Student: The target is UPF0235 protein A4E34_00948, from Methanomicrobiales.

Target sequence: MPDLSAAVTGEQQGVVIALDVSAGAKADLFPAGYNEWRRSIGCRVSAPAVEGRANKAIVKLVAATLGVPASSVSILSGATSSQKRVLVAGLSREQVLGRLSPEH

Starting minibinder: DEDEDERYEKKQKLYDRVNNSVYKKLNKFKDNPSKEELDKIFDEVYEETIAAIGDPELKKEFEKVSQFIFKSTLEDWLEKRAAQ

Tutor: Every structure and binding outcome here is computed, with no measurement behind it.

Student: What's the verdict on K11I/D16E/I69K? The binder's Lys11 rests against target Ser74, while its Asp16 and Ile69 only graze target Ala79 and Leu76, respectively.

Tutor: Unfavourable, with far weaker predicted binding and no reliable pose. A charge beside the target's hydrophobic Leu76 may be costly, but the three replacements can't be separated. The starting design remains the baseline.

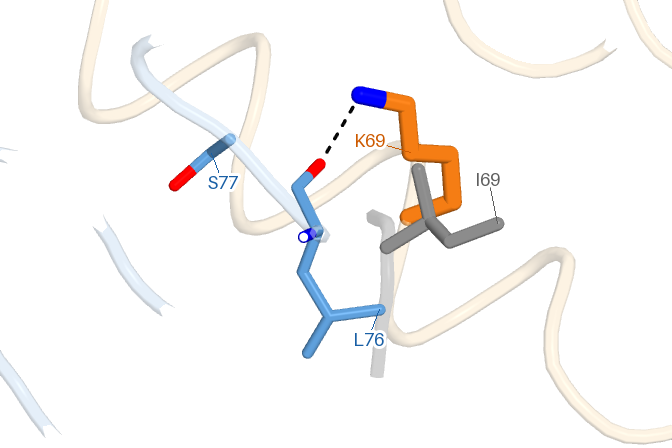
I69K is shown near target Leu76 and Ser77, with the old side chain gray, the new one orange and target residues blue. In every panel, a dashed line is a polar contact in that particular model; some don't hold up in repeat predictions, and the text doesn't count them.

Student: Can I order S72A/E75L without losing binding? The binder's Ser72 lies against target Leu76 and Arg85 and hydrogen-bonds to Ser77; its Glu75 brushes Arg85.

Tutor: Yes, predicted binding improves, and this becomes the baseline. Ala72 gives up the hydrogen bond but keeps both packing partners, and Leu75 now lies against target Arg85. Nonpolar side chains plausibly suit the target's leucine and the arginine's hydrocarbon stem, though either replacement could supply the gain.

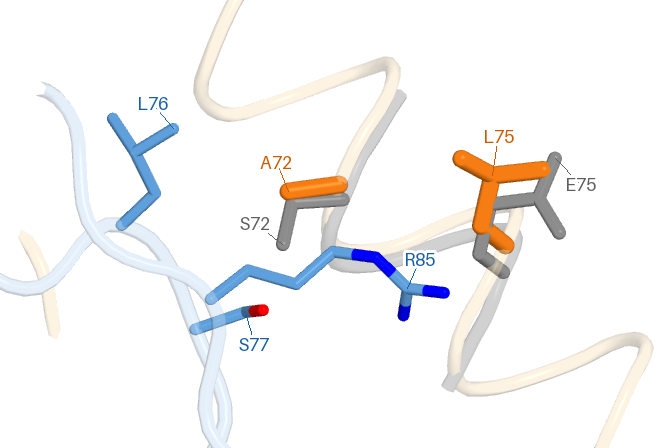
S72A/E75L is shown with target Leu76, Ser77 and Arg85.

Student: Say whether Y8E/K64Y raises binding. The binder's Tyr8 sits on Lys56 and Val59 in a target helix, and its Lys64 skims target Gln13.

Tutor: It doesn't; predicted binding falls. Tyr64 hydrogen-bonds to the target's Gln13 backbone and meets Leu87, and binder Phe68 reaches Gly14. But Glu8 finds no lasting partner, binder Gln12 loses its hydrogen bond to the target's Ile75 backbone, and binder Val65 leaves Leu87. Losing the ring at position 8 may outweigh the additions.

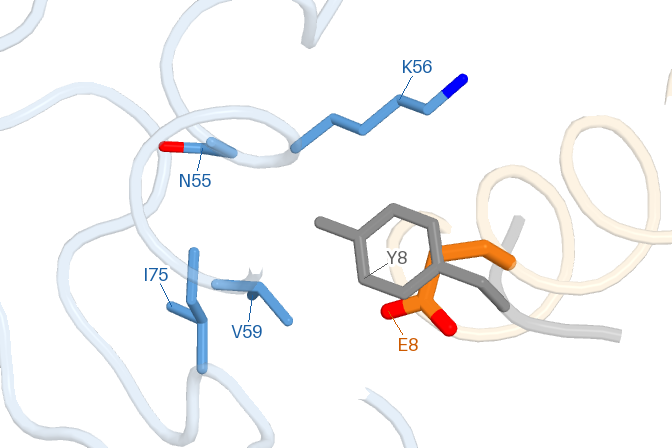
Y8E is shown with target Asn55, Lys56, Val59 and Ile75.

Student: Is Y15Q/F68G a poorer binder than the baseline? The binder's Tyr15 lightly touches target Ser74 and Ile75; its Phe68 covers target Glu11, Gln13, Val16, Leu76 and Leu87.

Tutor: Yes, far poorer by prediction, with no convincing pose. Glycine leaves that largely hydrophobic patch uncovered and tends to destabilize helices, so it is the likelier cause, though Gln15 may contribute.

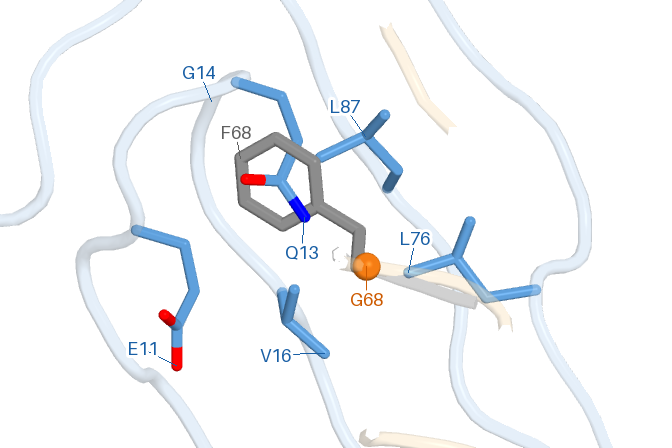
F68G is shown with target Glu11, Gln13, Val16, Leu76 and Leu87.

Student: Classify F68R/L75K: enhancing, neutral or detrimental? It replaces the same Phe68 and the binder leucine lying on target Arg85.

Tutor: Detrimental, in the model. Arg68 forms a salt bridge with target Glu11 but abandons the ring's other partners. Lys75 still lies on Arg85, bringing like charges together. The new ion pair apparently can't repay these costs.

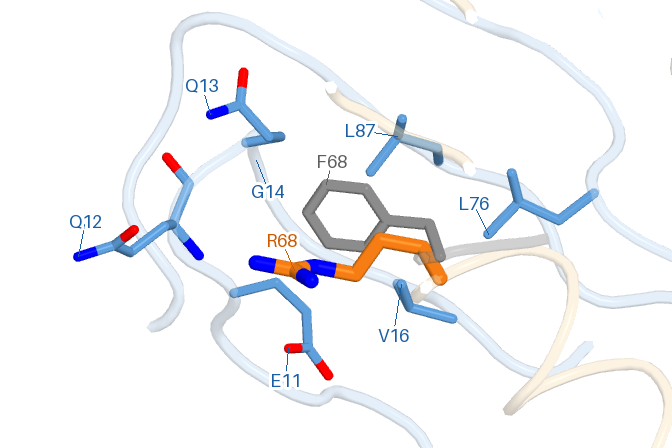
F68R is shown with target Glu11, Gln13, Val16, Leu76 and Leu87.

Student: Does D16A/A72H weaken or strengthen the grip? The binder's Asp16 grazes target Ala79, and its Ala72 sits against target Leu76 and Arg85.

Tutor: It greatly weakens the predicted grip, leaving no dependable pose. Position 72 faces the target's strands at close range, where a histidine ring may not fit.

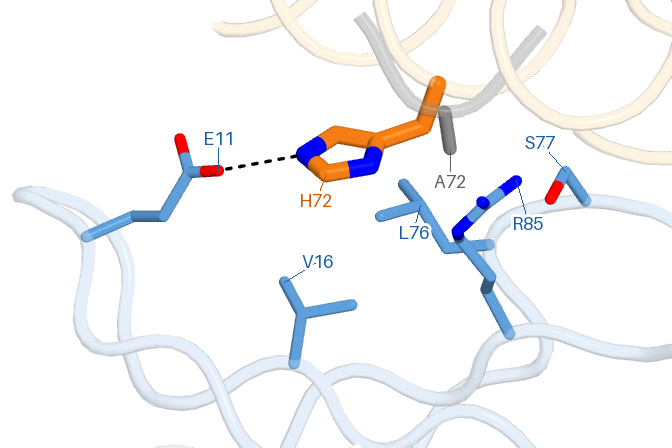
A72H is shown with target Leu76, Ser77 and Arg85.

Student: What's the verdict on L75I/D76M? The binder's Leu75 leans on target Arg85, and its Asp76 forms a salt bridge with that arginine and a hydrogen bond with target Ser77.

Tutor: Neutral: predicted binding is about unchanged, so the baseline stays. Ile75 keeps the arginine contact, and Met76 lies on target Ser77 and Gly78. The binder's Ala72 gains a backbone hydrogen bond to Ser77, while its Phe68 loses target Val16. New contacts seem to offset the lost ones.

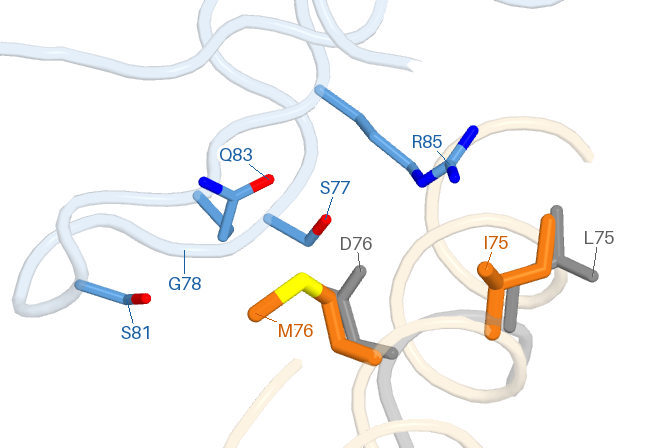
L75I/D76M is shown with target Ser77, Gly78 and Arg85.

Student: Can I order E9Y/A72M without losing binding? In the baseline, the binder's Glu9 just reaches target Lys56, and its Ala72 meets target Leu76 and Arg85.

Tutor: No, predicted binding drops sharply, and no trustworthy pose emerges. Even a flexible hydrophobic side chain may be too large at 72, although Tyr9 also removes an acid near the target's lysine.

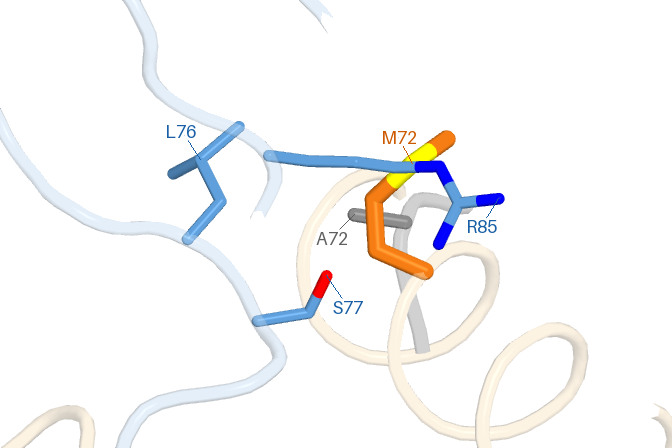
A72M is shown with target Leu76, Ser77 and Arg85.

Student: Say whether K11R raises binding. The binder's Lys11 now only skims target Ser71, Val73 and Ser74.

Tutor: It doesn't; predicted binding is flat, and the baseline stands. Arg11 brushes the two serines, and binder Tyr15 settles against target Leu76. Keeping the same charge at a marginal contact probably changes little.

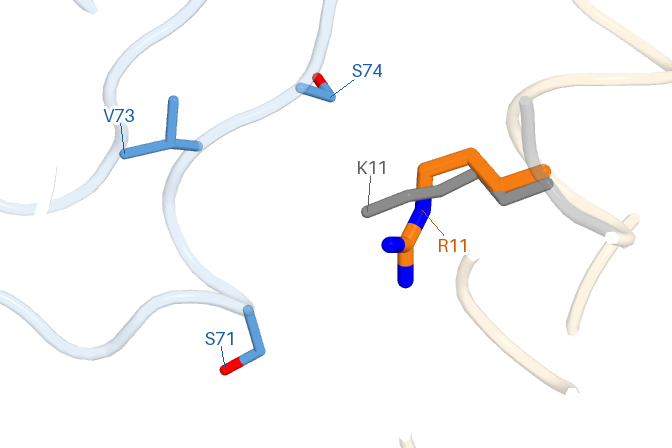
K11R is shown with target Ser71, Val73 and Ser74.

Student: Is K11R/D16T/D31E a poorer binder than the baseline? Alongside that lysine, it replaces the binder's Asp16, grazing target Ala79, and its Asp31, in a loop without lasting target contact.

Tutor: No, it is a better binder by prediction, and all three replacements carry forward. Arg11 and Thr16 only brush target Ser74 and Ala79, and Glu31 has no stable partner, so contacts don't explain the gain. K11R alone is neutral, which points to the other replacements or the combination.

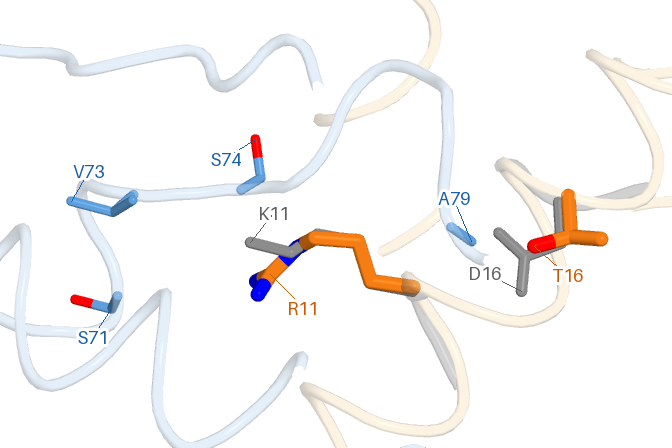
K11R/D16T is shown with target Ser71, Val73, Ser74 and Ala79.

Student: Classify F68L: enhancing, neutral or detrimental? The binder's ring spans target Glu11, Gln13, Val16, Leu76 and Leu87.

Tutor: Enhancing, as predicted, and it joins the baseline. Leu68 keeps all those partners except Val16. The binder's Glu9 gains a salt bridge to target Lys56, and its Lys64 a backbone hydrogen bond to target Gln13. Leucine may cover the hydrophobic patch while letting the binder seat better.

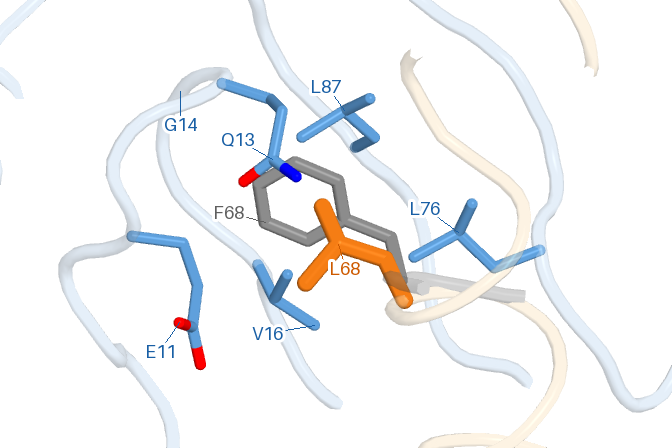
F68L is shown with target Glu11, Gln13, Val16, Leu76 and Leu87.

Student: Does L68V/T73L/L75Y weaken or strengthen the grip? The binder's Leu68 covers that patch, its Thr73 skims target Leu76 and Ser77, and its Leu75 rests on target Arg85.

Tutor: The modelled grip is much weaker. Val68 retains only target Glu11 and Leu76, Leu73 presses on Ser77, and Tyr75 hardly reaches Arg85. Binder Gln12 also stops packing against target Ile75. Valine may be too short, but the other replacements could share the blame.

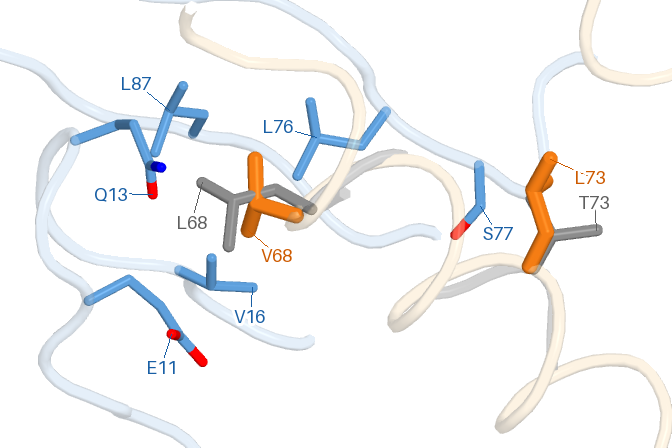
L68V/T73L is shown with target Glu11, Gln13, Leu76, Ser77 and Leu87.

Student: What's the verdict on D5E/E79D? The binder's Asp5 and Glu79 form salt bridges with target Lys56 and Arg85, respectively.

Tutor: Neutral, with similar predicted binding, so neither is kept. Both bridges survive. Binder Tyr15 gains contact with target Leu76, while binder Tyr8 loses a hydrogen bond to the Lys56 backbone. Charge seems to matter more than length at these two positions.

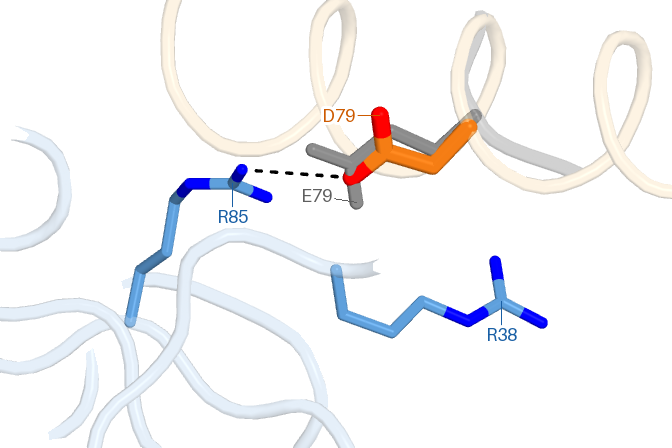
E79D is shown with target Arg38 and Arg85.

Student: Can I order L68F/K71I/E79K without losing binding? The binder's Leu68 sits on its patch, while its Lys71 and Glu79 pair with target Glu11 and Arg85.

Tutor: No, binding is expected to drop. Phe68 adds target Gly14 and Val16, but binder Lys64 loses its hydrogen bond to Gln13. Ile71 has no lasting partner, and Lys79 puts a positive charge near Arg85. Undoing F68L and losing both salt bridges probably all contribute.

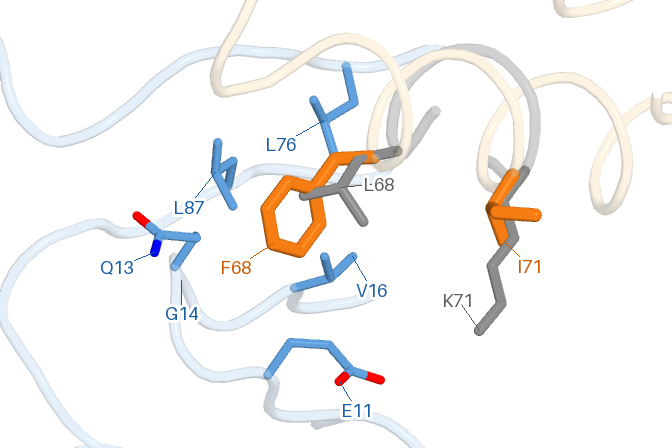
L68F/K71I is shown with target Glu11, Gln13, Gly14, Val16, Leu76 and Leu87.

Student: Say whether Y8F/I69K/K71P raises binding. The binder's Tyr8 lies on target Lys56 and Val59 and hydrogen-bonds to the Lys56 backbone. Its Ile69 grazes target Leu76, and its Lys71 pairs with target Glu11.

Tutor: It doesn't; predicted binding falls steeply, with no credible pose. Proline probably disrupts the binder's third helix, phenylalanine lacks tyrosine's hydroxyl, and I69K appears in another heavy loss. None is isolated.

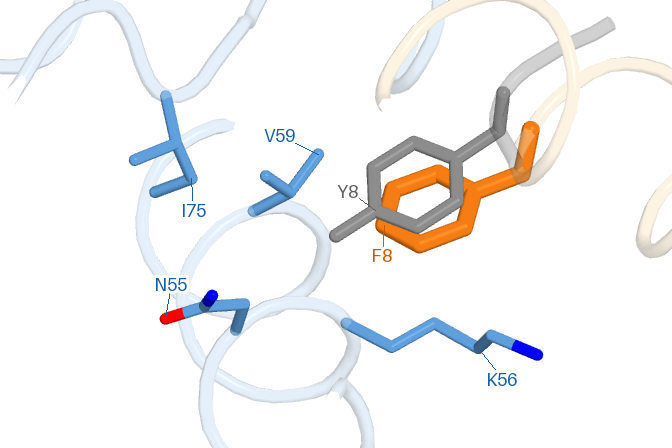
Y8F is shown with target Asn55, Lys56, Val59 and Ile75.

Student: Is A72R/D76I/E79H a poorer binder than the baseline? The binder's Ala72, Asp76 and Glu79 all meet target Arg85; the alanine also touches target Leu76, and the aspartate Ser77.

Tutor: Yes, much poorer by prediction, without a reliable pose. Removing both acids while adding a bulky positive side chain beside target Arg85 likely combines crowding with repulsion.

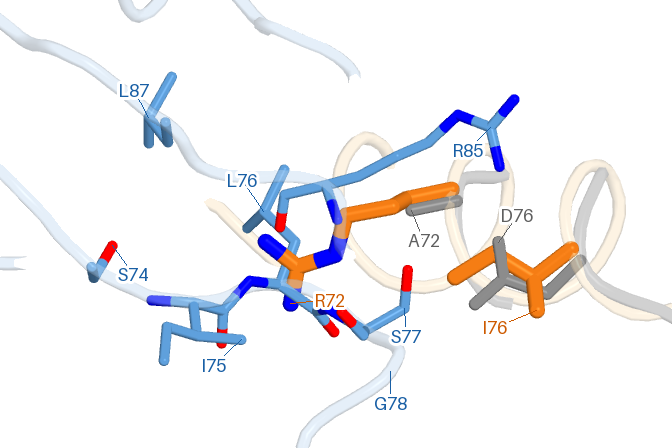
A72R/D76I, laid onto the baseline's pose, is shown with target Leu76, Ser77, Gly78 and Arg85.

Student: Classify I69R/A72L: enhancing, neutral or detrimental? The binder's Ile69 brushes target Leu76, and its Ala72 lies against Leu76 and Arg85.

Tutor: Strongly detrimental in the prediction, with no convincing pose. Every variant enlarging Ala72 or putting a positive charge at 69 fares this way, suggesting tight, nonpolar surroundings, though each carries other replacements.

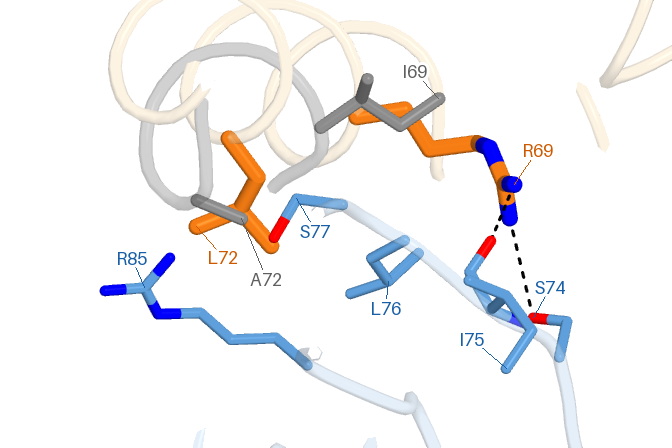
I69R/A72L is shown with target Leu76, Ser77 and Arg85.

Student: Which design is best overall?

Tutor: The one carrying K11R/D16T/D31E/F68L/S72A/E75L, with a confidently modelled interface and far better predicted binding than the start.

Final sequence: DEDEDERYEKRQKLYTRVNNSVYKKLNKFKENPSKEELDKIFDEVYEETIAAIGDPELKKEFEKVSQLIFKATLLDWLEKRAAQ

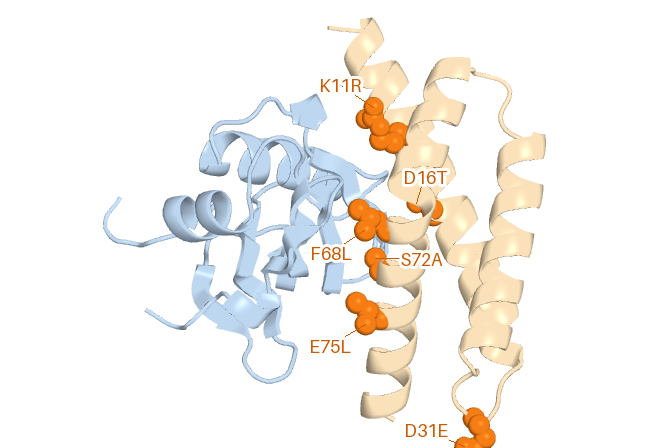
The final complex shows the target in pale blue, the binder in pale orange and side chains differing from the start as orange spheres.

Student: What does this target want from a binder?

Tutor: The predictions favor a nonpolar centre on the binder's third helix: leucine over phenylalanine at 68, covering target Leu76 and Leu87, Val65 alongside, a small alanine at 72, and an aliphatic side chain at 75 against target Arg85. Around it, binder Lys71 pairs with target Glu11, and acids at 76 and 79 pair with Arg85, though methionine seems tolerable at 76.

On the first helix, the favored design keeps Tyr8 against target Lys56 and Val59, acids at 5 and 9 for Lys56, and Gln12 and Asn19 hydrogen-bonding to the target's backbone at Ile75 and Leu76.

Judging from combined replacements, the predictions argue against bulk at binder position 72, a very short or charged residue at 68, positive charge at 69 or beside target Arg85, and proline within the third helix.